Scientist: Which surface of the target does this nanobody cover?

Colleague: A largely hydrophobic helical face of a DUF5615 domain-containing protein from Cytophagia, along with a neighboring helix and loop. Every structure and binding effect here is computed from modelled interfaces, not measured.

Scientist: The target sequence is MKLLLDENVDVRFKFRFENTIHEVFTVRDMEWNGIKNGKLLQLAAEKGFNAFLCVDKNLPYQQNLTTLALPVIVLNVHRNVLPSLKQLLPDLLVLLNQTLKNQVYIVG

The starting nanobody is QVQLVETGGGLVQPGGSLRLSCTASGFSIKDHLVTWYRQAPGKQRELVAVINDDGSRTNYTDSVRGRFTISRDNTKNMVYLQMNSLKPEDTAVYYCNVEGQDSWGQGTQVTVSS

Folding the sequences together gives this model.
Amino acid sequence: MKLLLDENVDVRFKFRFENTIHEVFTVRDMEWNGIKNGKLLQLAAEKGFNAFLCVDKNLPYQQNLTTLALPVIVLNVHRNVLPSLKQLLPDLLVLLNQTLKNQVYIVG
Amino acid sequence: QVQLVETGGGLVQPGGSLRLSCTASGFSIKDHLVTWYRQAPGKQRELVAVINDDGSRTNYTDSVRGRFTISRDNTKNMVYLQMNSLKPEDTAVYYCNVEGQDSWGQGTQVTVSS
């Protein structure tokens, strides 16, 4: 899958996908900083991304869920730090092994 | 330097069991998540099972849940896949993969046929 990490996800998390079947880019890698979430999801879908990963539990409620342009995966961690994000990898990788719908998924 | 070797595959009848091993060399696996993948002829490589660095978290694709068990022995630098109640659909080459390392092994063939 081609995955987009929200700007607030620890950038070191993308390197945990090296040598997997997934390609991972950050919002900063794409130079999409400052684009609002609705437009960001549309742009990501247009550029061939398959899912958007974030840590902001409120982000899905800021979107019209019936018209999501892209699957949104919320990484539900107590602390937004690499060790906490790594603990979600088993569940996240199994989720990514499925065909995702344009809806919100909670991991953790 | 980083090398992964999968062993334990073979030919087995439906309902049988096999135990796969993944031996890592050139680094210690204790800090790394490990995943078993499989690839059947004409299909893409798919996730089978995953175990985190200390073994405290595991997960499985639905088609193997309850039949396969992933485990690790960090002192031996090894990861295992215990495969029970094997079905013809489990026929594939099985590969282990270690996160953060640029290495895939040659895989081990599992064939389930009557």

Numbering each chain sequentially, what touches what?

Colleague: The binder's L33, L47, V50 and N59 cover the target's L89, P90, L93 and V94. Its D53 and E99 form salt bridges with the target's K86 and R16. This design is our initial reference.

Scientist: What happens with V50Y in CDR2 and Q101N in CDR3?

Colleague: Predicted binding is much weaker. V50 rests on the target's P90, while Q101 only grazes its N19. Tyrosine may be too bulky there, but the candidate cannot be placed reliably, so the cause is uncertain.

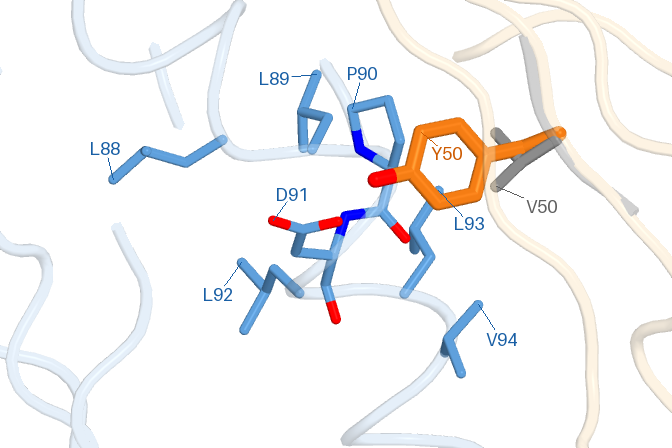
V50Y overlaid on the earlier pose near target P90 and L93, with the old side chain gray, the new one orange and target residues blue. Only one of the repeated predictions is pictured each time, with dashes for its possible hydrogen bonds; the description keeps to bonds found in a majority of the models.

Scientist: And L33I in CDR1, with G100H in CDR3?

Colleague: That scores about level with the reference, which stays. Isoleucine keeps the target's L89 but loses P90 and L93, apparently at little net cost. Histidine, like glycine, only brushes the target's loop.

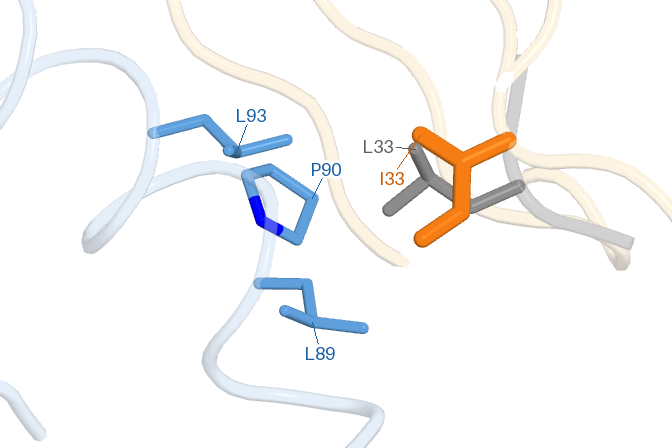
L33I beside target L89, P90 and L93.

Scientist: How about L33Y with E99D?

Colleague: Predicted binding is stronger, and both swaps enter the reference. Tyrosine gives up the target's P90 but keeps L89 and L93, lies against R16 and hydrogen-bonds to its backbone. Aspartate preserves the R16 salt bridge. The new contacts suggest tyrosine helps, though the swaps come together.

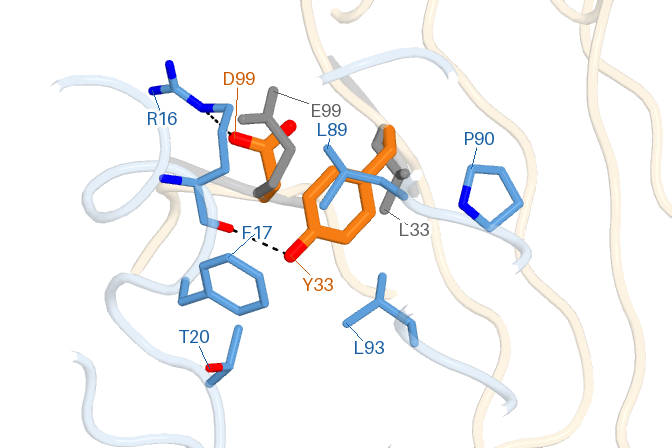
L33Y and E99D near target R16, L89 and L93.

Scientist: What of N52S in CDR2, with Q101K?

Colleague: Predicted binding is essentially unchanged, so neither is kept. N52 leans on the target's P90, whereas the shorter serine only skims it and Q87. Lysine remains as peripheral as glutamine.

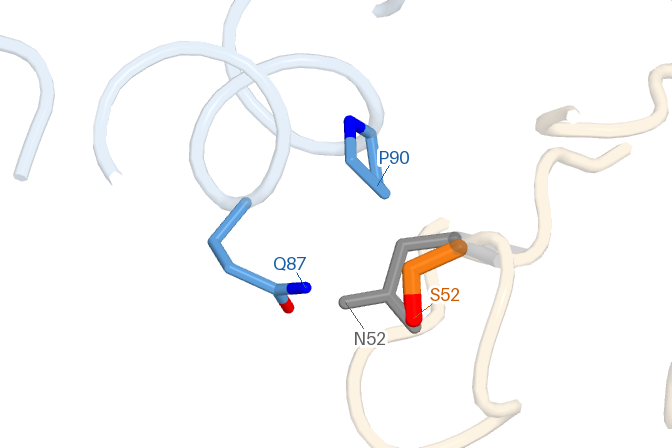
N52S beside target Q87 and P90.

Scientist: Suppose CDR3 takes D99N and G100W.

Colleague: That candidate scores below the reference. Neutral asparagine loses the salt bridge to the target's R16, while tryptophan keeps glycine's backbone hydrogen bond to N19. The missing charge is the likelier cause.

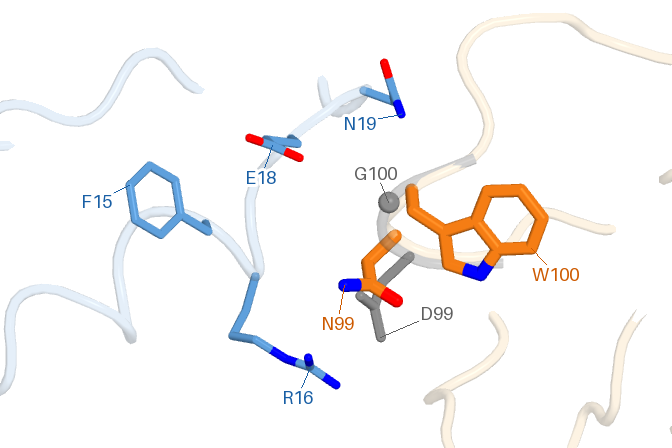
D99N and G100W near target R16 and N19.

Scientist: What do Y33E and N52I do?

Colleague: They are predicted to weaken binding greatly, leaving no trustworthy pose. Glutamate would put a charge where the ring meets the target's leucines, and isoleucine would add a branched side chain beside its P90. Either could be responsible.

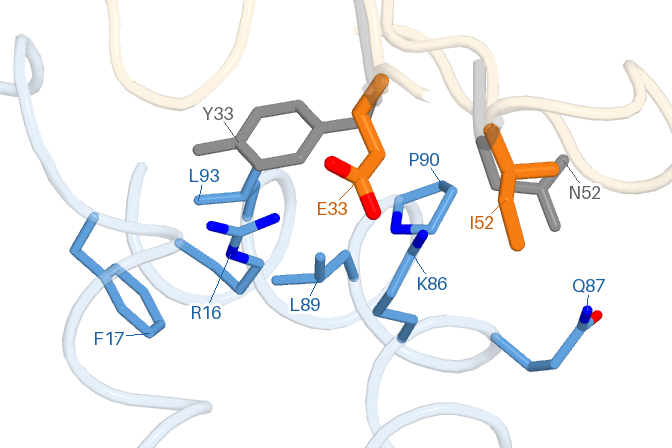
Y33E and N52I near target R16, L89, P90 and L93.

Scientist: And V50T with Q101R?

Colleague: It scores far below the reference. Threonine keeps the target's P90 but loses L93, perhaps because a hydroxyl suits that greasy patch poorly. Arginine hardly reaches the target. The binder's R57 gains contact with Q87, but its Y33 lets go of R16 and its D102 leaves N19.

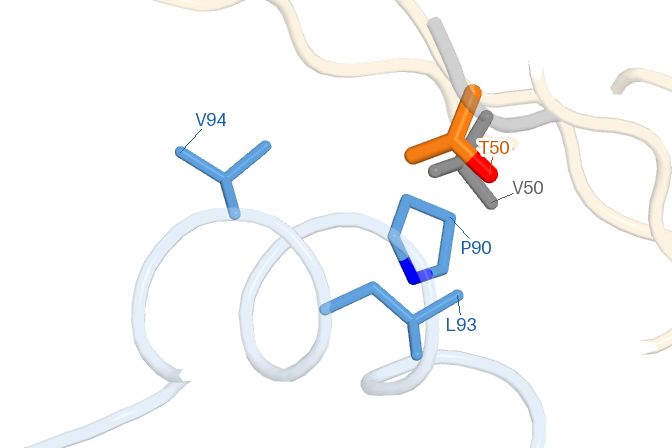
V50T beside target P90, L93 and V94.

Scientist: How does N59F in CDR2 fare with G100N?

Colleague: It is predicted to bind much worse, with no dependable pose to inspect. N59 sits on the target's P90 and V94 and hydrogen-bonds to D91, a bond phenylalanine's side chain cannot make. Replacing glycine might also disturb the backbone bond to the target's N19.

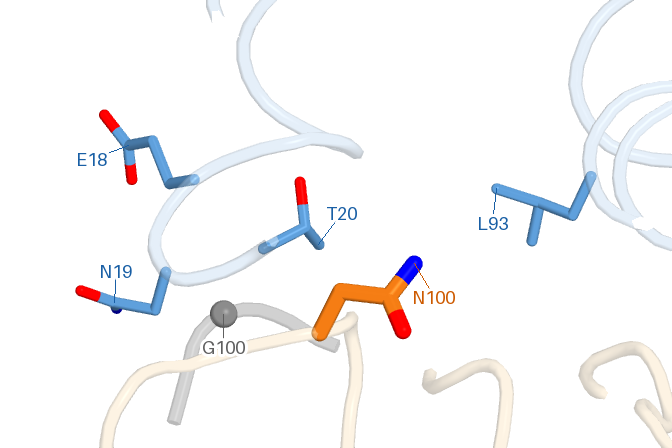
G100N overlaid on the earlier pose near target E18, N19 and T20.

Scientist: What about N52S together with D99E?

Colleague: Predicted binding is much stronger, and this becomes the reference. Serine keeps contact with the target's P90 and hydrogen-bonds to Q87, as the binder's D53 now does too. Glutamate retains the R16 salt bridge, and its extra methylene lets it lie against that arginine. Serine brought no gain alongside Q101K, so the benefit may depend on glutamate or on the pairing.

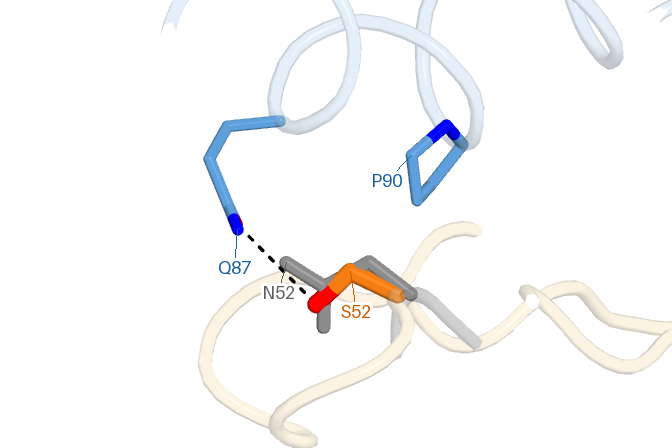
N52S beside target Q87 and P90.

Scientist: And Q101K with D102R, both in CDR3?

Colleague: This pair is predicted to weaken binding. Position 101 still grazes the target's N19, and 102 still rests on it, so the contacts don't explain the drop. Added positive charge near the target's R16 is one possibility.

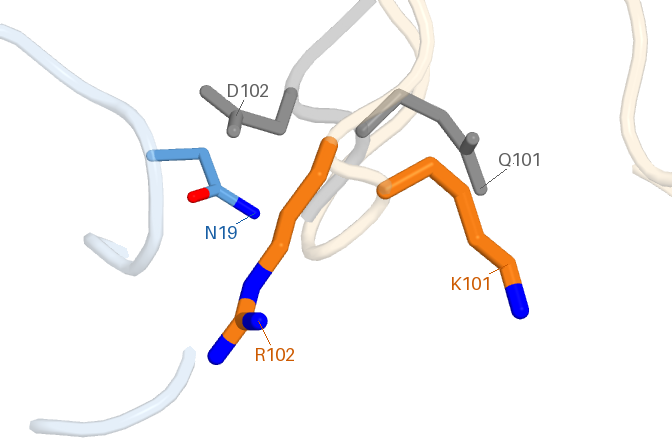
D102R and Q101K beside target N19.

Scientist: What comes of N59S and G100L?

Colleague: The candidate scores far below the reference. Serine keeps all of asparagine's contacts, but leucine loses the backbone bond to the target's N19. The binder's L47 gains packing, while its D31, Y33 and D53 lose contacts with K86, R16 and Q87, respectively. That suggests the binder shifts.

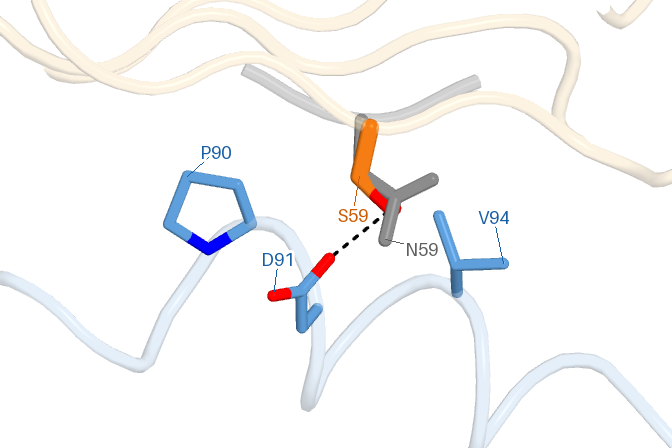
N59S beside target P90, D91 and V94.

Scientist: Take I51W in CDR2, with G100S.

Colleague: Predicted binding is far weaker. I51 scarcely meets the target's P90, and tryptophan finds no lasting contact. Serine loses the N19 bond. The binder's framework residues Y37 and R45 now touch the target's I21, while bonds to K86 and Q87 disappear, suggesting a changed pose.

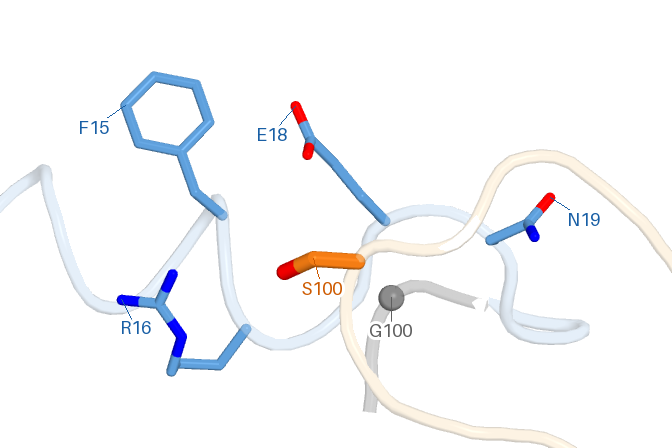
G100S near target F15, R16, E18 and N19.

Scientist: What about Y33L with G100M?

Colleague: That is predicted to bind far worse. Leucine holds the target's L89 and L93 but loses R16. Methionine trades the N19 bond for packing on F17, T20 and L93 and a backbone bond with I21. Meanwhile, the binder's D31, S52 and D53 lose contacts along the helix, so the new ones apparently fail to compensate.

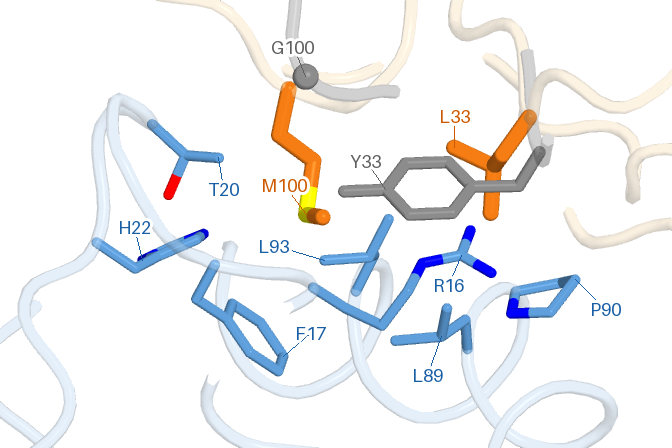
Y33L and G100M near target R16, F17, T20, L89 and L93.

Scientist: And S52Q with E99I?

Colleague: Predicted binding is much weaker, and the pose is too uncertain to read. Isoleucine cannot form a salt bridge with the target's R16, and glutamine may be too long for serine's place by Q87 and P90.

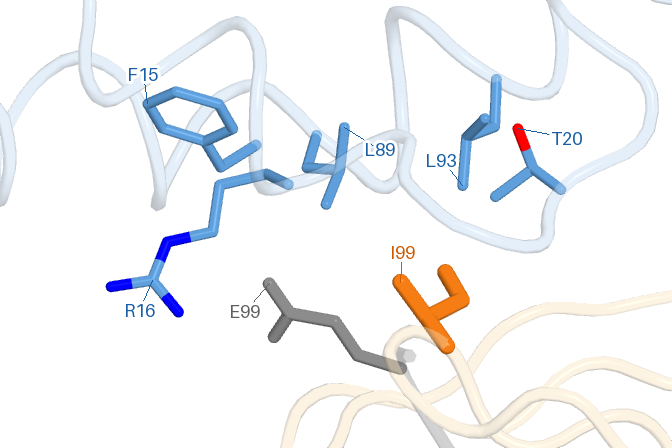
E99I near target R16, T20 and L93.

Scientist: How do Y33F and D102N fare?

Colleague: They score far below the reference. Phenylalanine keeps the target's leucines but loses both contacts with R16, suggesting that tyrosine's hydroxyl anchors the ring. Asparagine still touches N19, though removing a charge may matter too. The binder's S52 also loses P90, and its G100 loses the N19 bond.

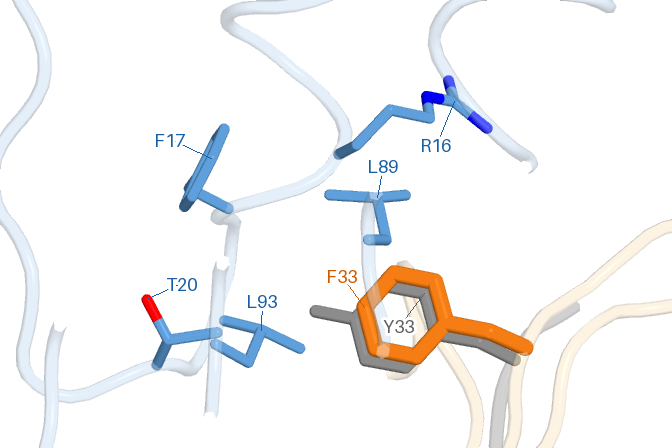
Y33F near target R16, L89 and L93.

Scientist: And E99D with Q101D?

Colleague: The pair is predicted to weaken binding sharply. D99 keeps the salt bridge to the target's R16 but loses the packing, and D101 takes over the N19 backbone bond from G100. Aspartate at 99 was part of an earlier gain, so a rearranged loop may matter as much as the shorter side chain.

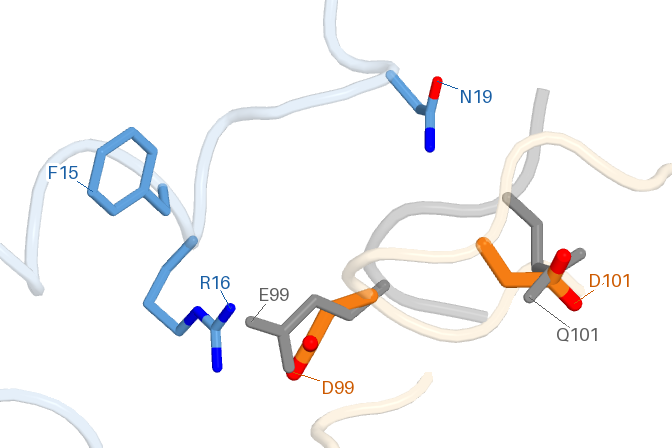
E99D and Q101D near target R16 and N19.

Scientist: Which design comes out best overall?

Colleague: The reference made by N52S with D99E. Its modelled interface is confident, and it is predicted to bind far better than the start. With glutamate restored at 99, it differs only by L33Y and N52S.

Its sequence is QVQLVETGGGLVQPGGSLRLSCTASGFSIKDHYVTWYRQAPGKQRELVAVISDDGSRTNYTDSVRGRFTISRDNTKNMVYLQMNSLKPEDTAVYYCNVEGQDSWGQGTQVTVSS

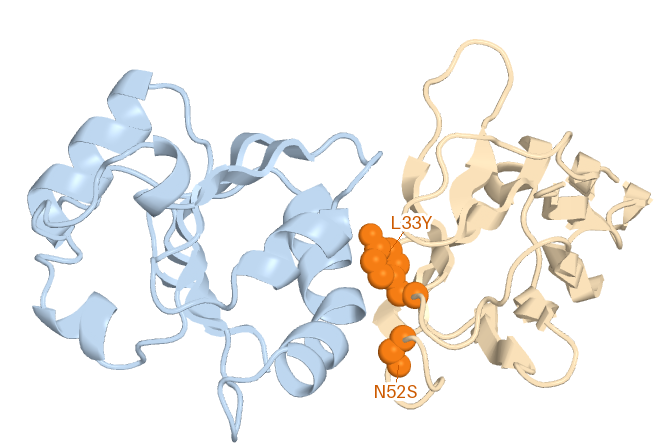
The whole final complex, with the target pale blue, the binder pale orange and side chains that differ from the start as orange spheres.

Scientist: So what does this target want from a binder?

Colleague: The predictions favor hydrophobic cover for its helix, edged with polar contacts. On the binder, that means tyrosine at 33, spanning the target's leucines and R16 backbone, and an acid at 99, preferably glutamate, paired with R16. Compact, nonpolar V50 covers the target's P90 and L93, with L47 also on L93. Small, polar S52 bonds to the target's Q87, D53 pairs with its K86, and N59 bonds to its D91. Glycine at 100 and aspartate at 102 meet its N19.

The predictions argue against losing the hydroxyl at 33, neutralizing 99, adding bulk at 50 to 52, or loading CDR3 with positive charge. No replacement of G100 accompanies a gain. Since the swaps come in pairs, these preferences remain inferences.